The target is a polyprenyl-pyrophosphate binding protein from Alphaproteobacteria, possibly a single domain of it.

Target sequence: MKKIILSTVFALGLSVSAVKAEPVQYHFDKSHSSIEFRINHLGFSNFQGEFQGFDGTLLFDEAKPENSSVNVTIDAASIDTDVAALDAHLKKADFFDVAKFPTLSFKSKSIKVTGENTGEITGDLTLHGVTKEVVLLTTLNKAALHPMMKVPAVGFSASTTIKRSDFGVSAYVPAVGDEVTIRIETEAHAK

The binder is a helical miniprotein of 64 residues.

Starting sequence: QMSIPEQLIMLMILADEGKITEEELDEMERELRARAIREGASEETLRLLRMFFEEVRRKLREKQ

Predicted starting complex, target first:
Amino acid sequence: MKKIILSTVFALGLSVSAVKAEPVQYHFDKSHSSIEFRINHLGFSNFQGEFQGFDGTLLFDEAKPENSSVNVTIDAASIDTDVAALDAHLKKADFFDVAKFPTLSFKSKSIKVTGENTGEITGDLTLHGVTKEVVLLTTLNKAALHPMMKVPAVGFSASTTIKRSDFGVSAYVPAVGDEVTIRIETEAHAK
Amino acid sequence: QMSIPEQLIMLMILADEGKITEEELDEMERELRARAIREGASEETLRLLRMFFEEVRRKLREKQ
């Protein structure tokens, strides 16, 4: 009697790996981003300026924003109040002392979602060589494909208020206000 | 027509550069205080103005 050869059935195990959502790296569009400050004091008008030079990384997880992070370095010498004499003065030892402290930095530590498009970024601000924890009140304005560049883009607004004396920048306090309002507008694009 | 805050910024800069004398600071203080009073400045505002000029004098003396 002839031998019947039956083909071996291979059990193909399909393992479905769970795809974890991971933060996407975004790069700041410096031409559509600003870091502005205002000195807020009672009975006086505000004066304001911005920092023109900054760079950093945004890791944004749209599905789970709490997994996101941000790290920014700011060139202290890039301060711009539209008044050249005031810019020069603010760079001196009484204020930013840019010869000794050439950079400011912000390093996020945690993110708390507070609403549909709002959150709080807690992180370390280093200014004038002093590091203090601050909270950025943040709004996601838009997350979409950029209409002209055709890459994922995000827009954020953020703000915080600090006391400059907490960072050792106390010249003329309280006559020149201690509270500084920082406002950030940023656009960033994915690689 | 510079506002009082704008004038204070300019005085701060001039003193840092050593381009103003204590006599000129005293005259400017009298003028700005008189203007602030005419414009209805509070006692707190006048105290802050005095403190500002005290600090400008201190910094100017450091430039000697």

The target site has three parts: a strand and loop from His41 to Ser45, a helix and loop from Ala85 to Phe95, and a loop from Ala171 to Ala175. The binder meets it with helices 1 and 3.

Every structure and every effect on binding described here is predicted by computation, not measured. Each step mutates the current lead, initially the starting design, and is compared with it.

## Step 1: Lys59

What does leucine in place of Lys59, on the binder's helix 3, do?

Prediction: Affinity decreases. The lysine packs against the target's Asp94 and Tyr172 and forms a salt bridge with the aspartate. Leucine has no charge to offer, which may explain the loss, though the mutant's binding geometry is too uncertain to check.

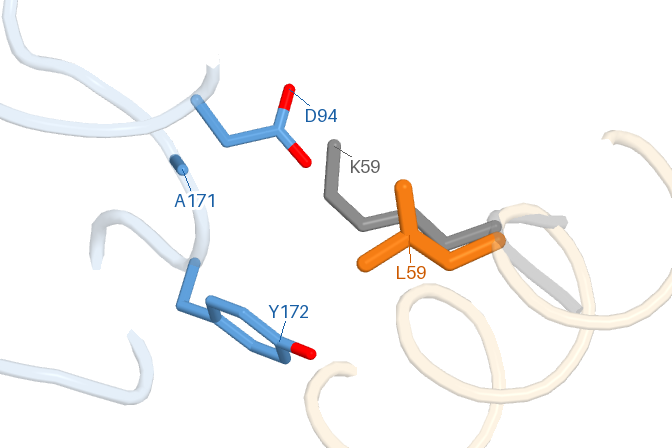
Leucine in place of Lys59 near Asp94, Ala171 and Tyr172, with the old side chain gray, the new one orange and target residues blue. Throughout, dashed lines are the polar contacts of just the one model drawn; the text follows the consensus of the predictions, so the two can differ.

## Step 2: Met12

How does histidine in place of Met12, on helix 1, fare?

Prediction: The mutant is expected to be a weaker binder. Methionine lies against the target's His89 and Tyr172, and a stiffer, more polar side chain may fit poorly between those rings. No reliable model of the complex emerges.

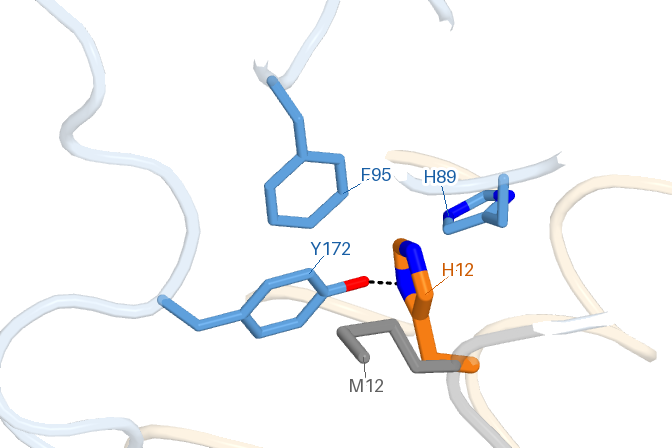
Histidine in place of Met12, with the target's His89, Phe95 and Tyr172.

## Step 3: Met51

What about leucine in place of Met51, on helix 3?

Prediction: Affinity is essentially unchanged. Both side chains rest on the target's Pro174, which seems to accept either hydrophobic partner. The lead keeps its methionine.

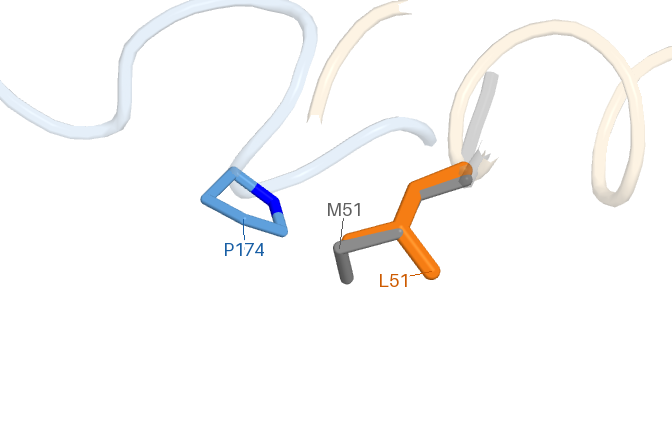
Leucine in place of Met51, beside the target's Pro174.

## Step 4: Glu55

What follows from arginine in place of Glu55, on helix 3?

Prediction: The mutation is predicted to destabilize the complex. Glutamate packs against the target's Tyr172. Arginine reverses the charge and adds length one turn from the binder's positive Lys59. Either change could be unwelcome, but the mutant cannot be placed reliably enough to tell.

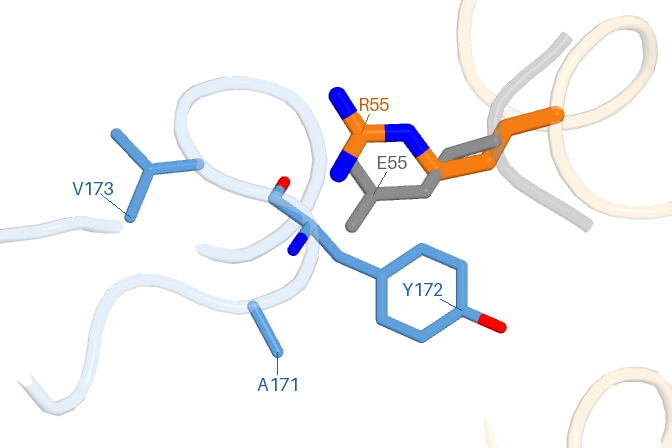
Arginine in place of Glu55, with the target's Ala171, Tyr172 and Val173.

## Step 5: Ile13, Asp16 and Glu55

What is the joint effect of alanine in place of both Ile13 and Asp16, on helix 1, and glutamine in place of Glu55?

Prediction: The predicted effect is negative. In the lead, Ile13 covers the target's Ala85 and His89, Asp16 touches His89 and pairs with Lys92, and Glu55 meets Tyr172. The alanines remove bulk and a charged partner, but with three mutations and an uncertain structure, no single one can be blamed.

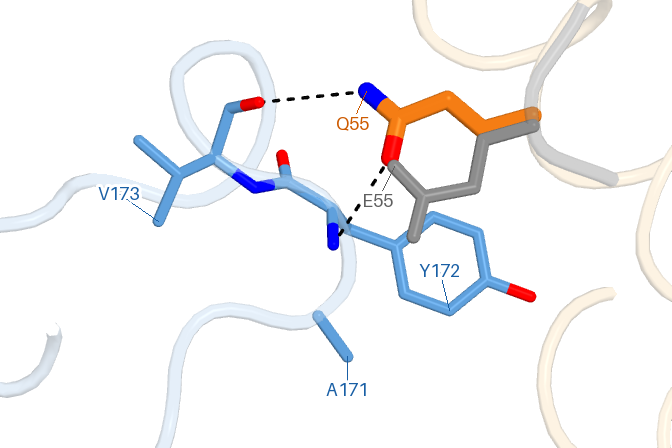
Glutamine in place of Glu55, with the target's Ala171, Tyr172 and Val173.

## Step 6: Pro5, Leu48 and Phe52

What happens with lysine in place of Pro5, on helix 1, plus histidine in place of Leu48 and tyrosine in place of Phe52, on helix 3?

Prediction: Affinity decreases. The original residues all make nonpolar contacts with the target: Pro5 with Phe44, Leu48 with Pro174 and Ala175, and Phe52 with Tyr172 and Ala175. Each replacement adds a polar group, which is costly to bury without a partner. That is a plausible shared cause, though no dependable structure supports it.

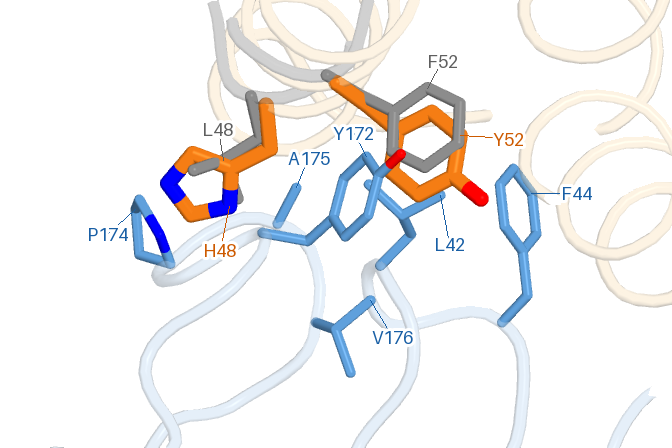
Tyrosine in place of Phe52 and histidine in place of Leu48, among the target's Leu42, Phe44, Tyr172, Pro174 and Ala175.

## Step 7: Ile13, Leu48 and Glu55

How does the binder respond to valine in place of Ile13, lysine in place of Leu48 and glutamine in place of Glu55?

Prediction: Weaker binding is expected. Valine has less reach toward the target's Ala85 and His89, lysine brings a charge to where leucine covers Pro174 and Ala175, and glutamine removes one beside Tyr172. The binder's placement is again unresolved, and the three effects cannot be separated.

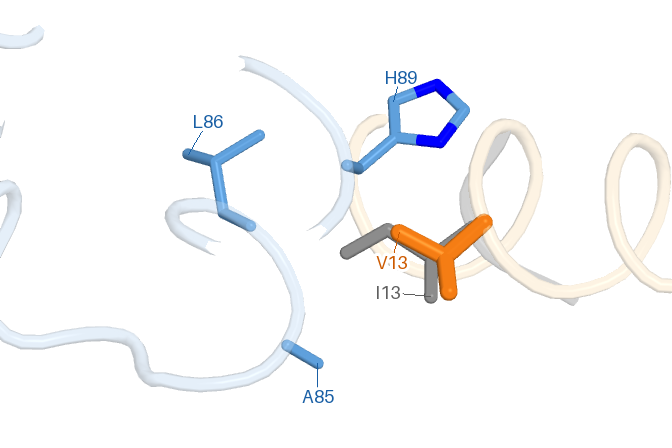
Valine in place of Ile13, with the target's Ala85, Leu86 and His89.

## Step 8: Val56

What does alanine in place of Val56, on helix 3, do?

Prediction: Affinity increases, and this design becomes the current lead. Alanine still touches the target's Tyr172, while the surroundings shift. The binder's Asp16 now packs against that tyrosine and hydrogen-bonds to it, and the binder's Glu17 takes over from Asp16 in the salt bridge to the target's Lys92. The binder's Lys59 loses its packing but stays paired with the target's Asp94.

The smaller side chain may let the tyrosine settle between the helices. Alanine also suits a helix better than beta-branched valine does.

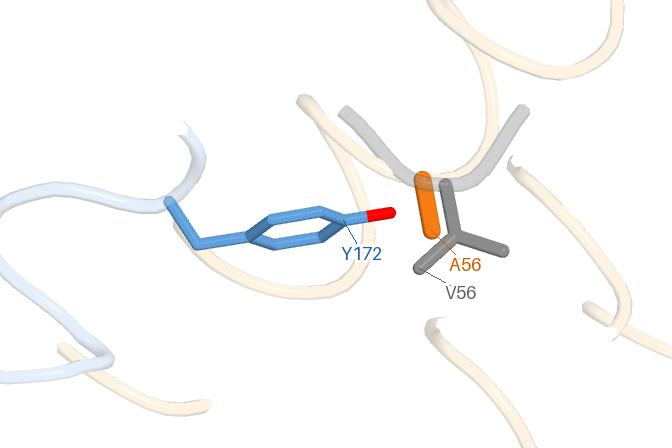
Alanine in place of Val56, next to the target's Tyr172.

## Step 9: Glu17

What comes of tryptophan in place of Glu17, on helix 1?

Prediction: Affinity decreases sharply. Tryptophan leans against the target's Lys92 but cannot replace glutamate's salt bridge. This spot appears to favor a complementary charge over a large aromatic surface.

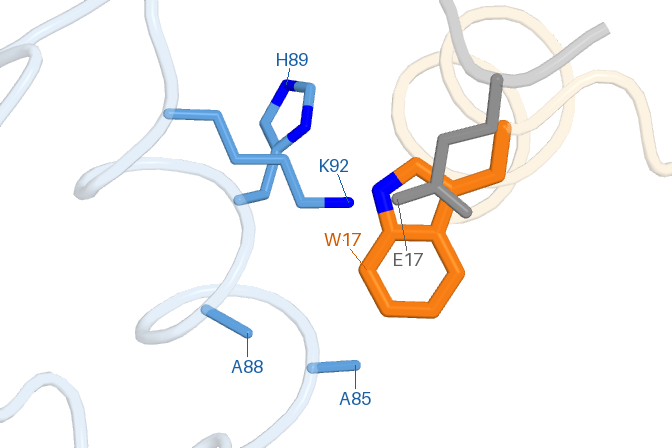
Tryptophan in place of Glu17, with the target's Ala85, Ala88, His89 and Lys92.

## Step 10: Ile13

How does methionine in place of Ile13, on helix 1, compare?

Prediction: The predicted effect is negative. Both residues pack against the target's Ala85, Leu86 and His89, so the contacts do not explain the difference. Flexible methionine may simply give up more freedom on binding than isoleucine does.

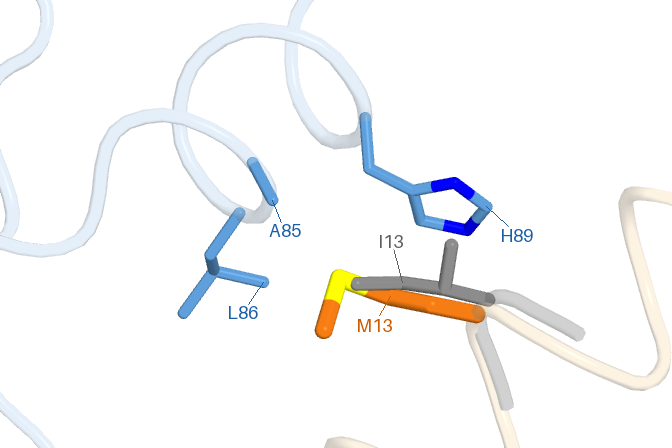
Methionine in place of Ile13, against the target's Ala85, Leu86 and His89.

## Step 11: Thr45, Met51 and Lys59

What happens on helix 3 with glutamine in place of Thr45, leucine in place of Met51 and arginine in place of Lys59?

Prediction: Together they are predicted to stabilize the complex, and all three enter the current lead. Threonine only packs on the target's Phe44, whereas the longer glutamine also reaches Gly43 and hydrogen-bonds to its backbone. Arginine keeps the salt bridge to the target's Asp94 and adds packing against Asp94 and Tyr172. Leucine stays on the target's Pro174.

Elsewhere, the binder's Leu49 meets the target's Leu42, and the binder's Asp16 no longer sits close to the like charge of the target's Asp94. Leu51 makes no difference alone in step 3, so the other two mutations are likelier contributors, but neither is tested by itself.

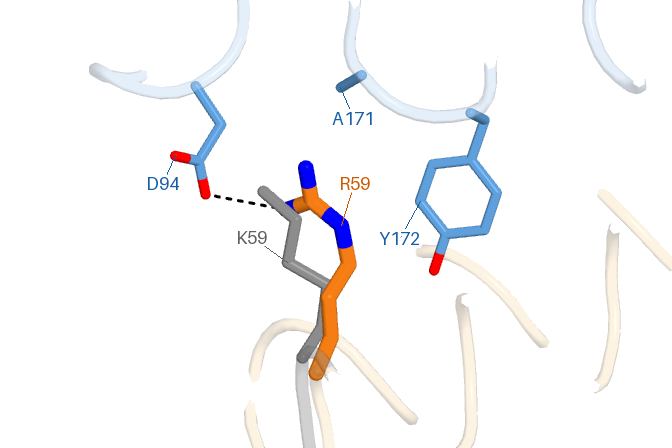
Arginine in place of Lys59, with the target's Asp94, Ala171 and Tyr172.

## Step 12: Leu8

What is the effect of alanine in place of Leu8, on helix 1?

Prediction: The mutant is expected to be a stronger binder and becomes the current lead. Leucine packs against the target's His41 and Leu42, which alanine only grazes. Other binder residues pick up those partners: Ile9 reaches His41, and Phe52 reaches Leu42. The leucine may have been holding its neighbors away from the surface.

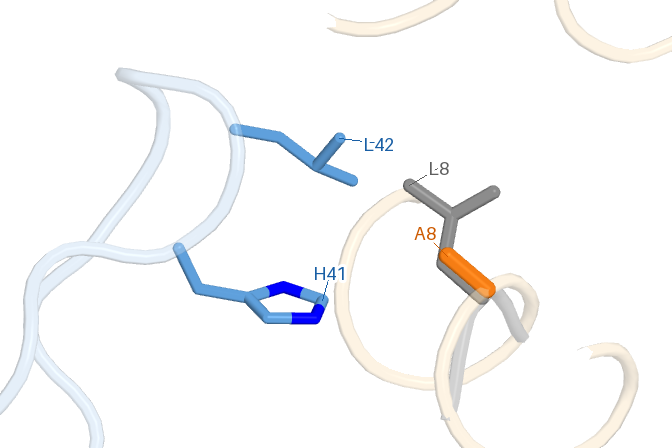
Alanine in place of Leu8, near the target's His41 and Leu42.

## Step 13: Arg59

What does methionine in place of Arg59, on helix 3, do?

Prediction: Affinity decreases. Methionine preserves packing with the target's Asp94 and Tyr172 and adds Ala171, but the salt bridge disappears. The binder's Met12 also loses touch with the target's Phe95. Extra nonpolar contact does not seem to repay the missing charge.

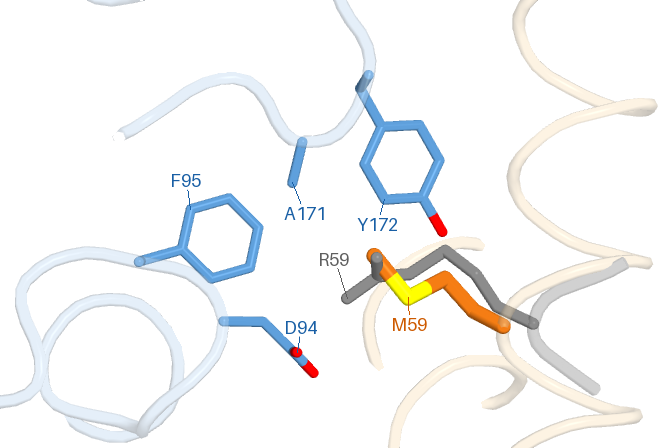
Methionine in place of Arg59, with the target's Asp94, Phe95, Ala171 and Tyr172.

## Step 14: Arg59

And glutamine in place of Arg59?

Prediction: This mutation is predicted to destabilize the complex. Glutamine still lies against the target's Tyr172 but no longer engages Asp94. A shorter, neutral polar group appears to be a poor substitute for arginine's charged tip.

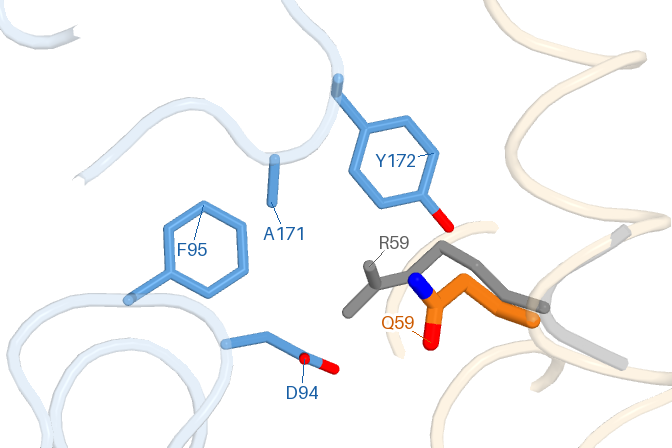
Glutamine in place of Arg59, with the target's Asp94, Phe95, Ala171 and Tyr172.

## Step 15: Arg59

How does alanine in place of Arg59 fare?

Prediction: The predicted effect is negative. Alanine loses the target's Asp94 and scarcely reaches Tyr172. Every uncharged residue tried here, including leucine in step 1, falls short of the charged one it replaces, which points to the salt bridge as the common factor.

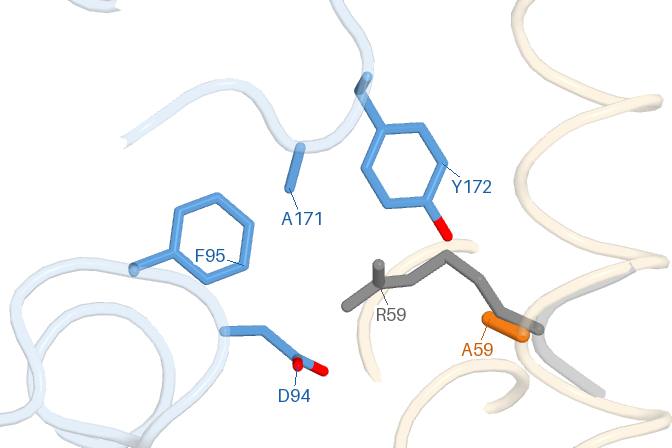
Alanine in place of Arg59, with the target's Asp94, Phe95, Ala171 and Tyr172.

## Step 16: Glu6

What about glutamine in place of Glu6, on helix 1?

Prediction: The predicted effect is neutral. Neither side chain makes lasting contact with the target, so the charge probably matters little. The lead keeps Glu6.

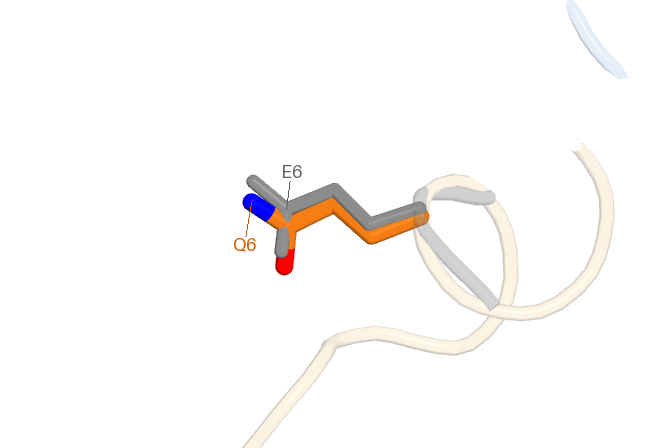
Glutamine in place of Glu6, with no target residue close enough to draw.

## Step 17: Ile9, Glu55 and Lys63

What follows from threonine in place of Ile9, on helix 1, with threonine in place of Glu55 and alanine in place of Lys63, on helix 3?

Prediction: Affinity stays about the same, and the lead is unchanged. Thr9 keeps isoleucine's contact with the target's Leu86 but loses His41. Thr55 packs on the target's Tyr172 without the hydrogen bond that glutamate makes to its backbone. Position 63 has no steady contact either way. The lost interactions may be minor, or the mutations may offset one another.

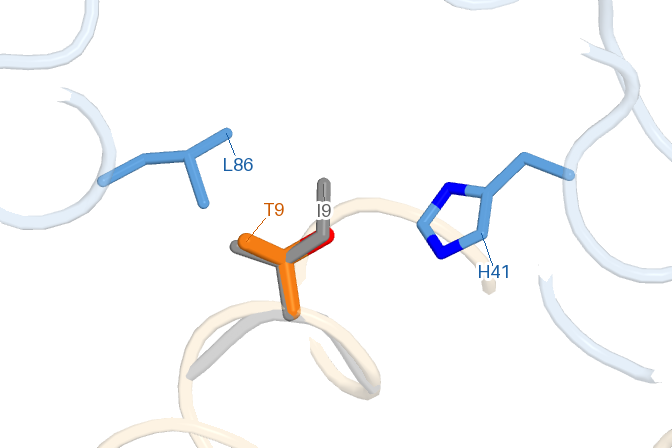
Threonine in place of Ile9, with the target's His41 and Leu86.

## The resulting design

The best design overall comes from step 12. It has alanine in place of Leu8 and Val56, glutamine in place of Thr45, leucine in place of Met51 and arginine in place of Lys59. It is expected to be a much stronger binder than the starting design, and its interface is modelled with confidence.

Final sequence: QMSIPEQAIMLMILADEGKITEEELDEMERELRARAIREGASEEQLRLLRLFFEEARRRLREKQ

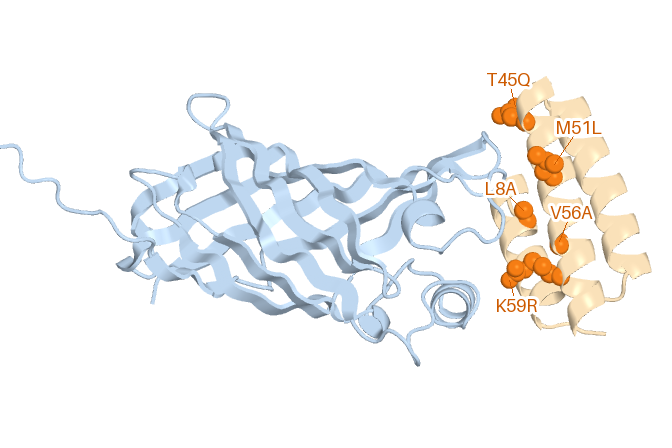
The whole final complex, with the target pale blue, the binder pale orange and side chains that differ from the start as orange spheres.

## What this target wants

The predictions favor a binder that surrounds the target's Tyr172. The binder's Met12, Phe52, Glu55, Ala56 and Arg59 pack against it, and Asp16 adds a hydrogen bond. Hydrophobic residues carry much of the rest: Ile9 and Ile13 on the target's helix, Ile4 and Pro5 at its Phe44, and Leu48, Leu49 and Leu51 across its Leu42 and Pro174.

Around this core, they favor a positive side chain at binder position 59 for the target's Asp94 and a negative one at 17 for its Lys92. Glutamine at 45 offers a hydrogen bond to the target's Gly43 backbone, though its own contribution is not isolated. At binder positions 8 and 56, small alanine is preferred, apparently because it lets neighbors make their contacts.

The predictions argue against uncharged residues at binder position 59, tryptophan at 17, histidine at 12, methionine at 13 and arginine at 55. Polar replacements at 5, 48 and 52 also look risky, although that evidence comes only from combined mutations.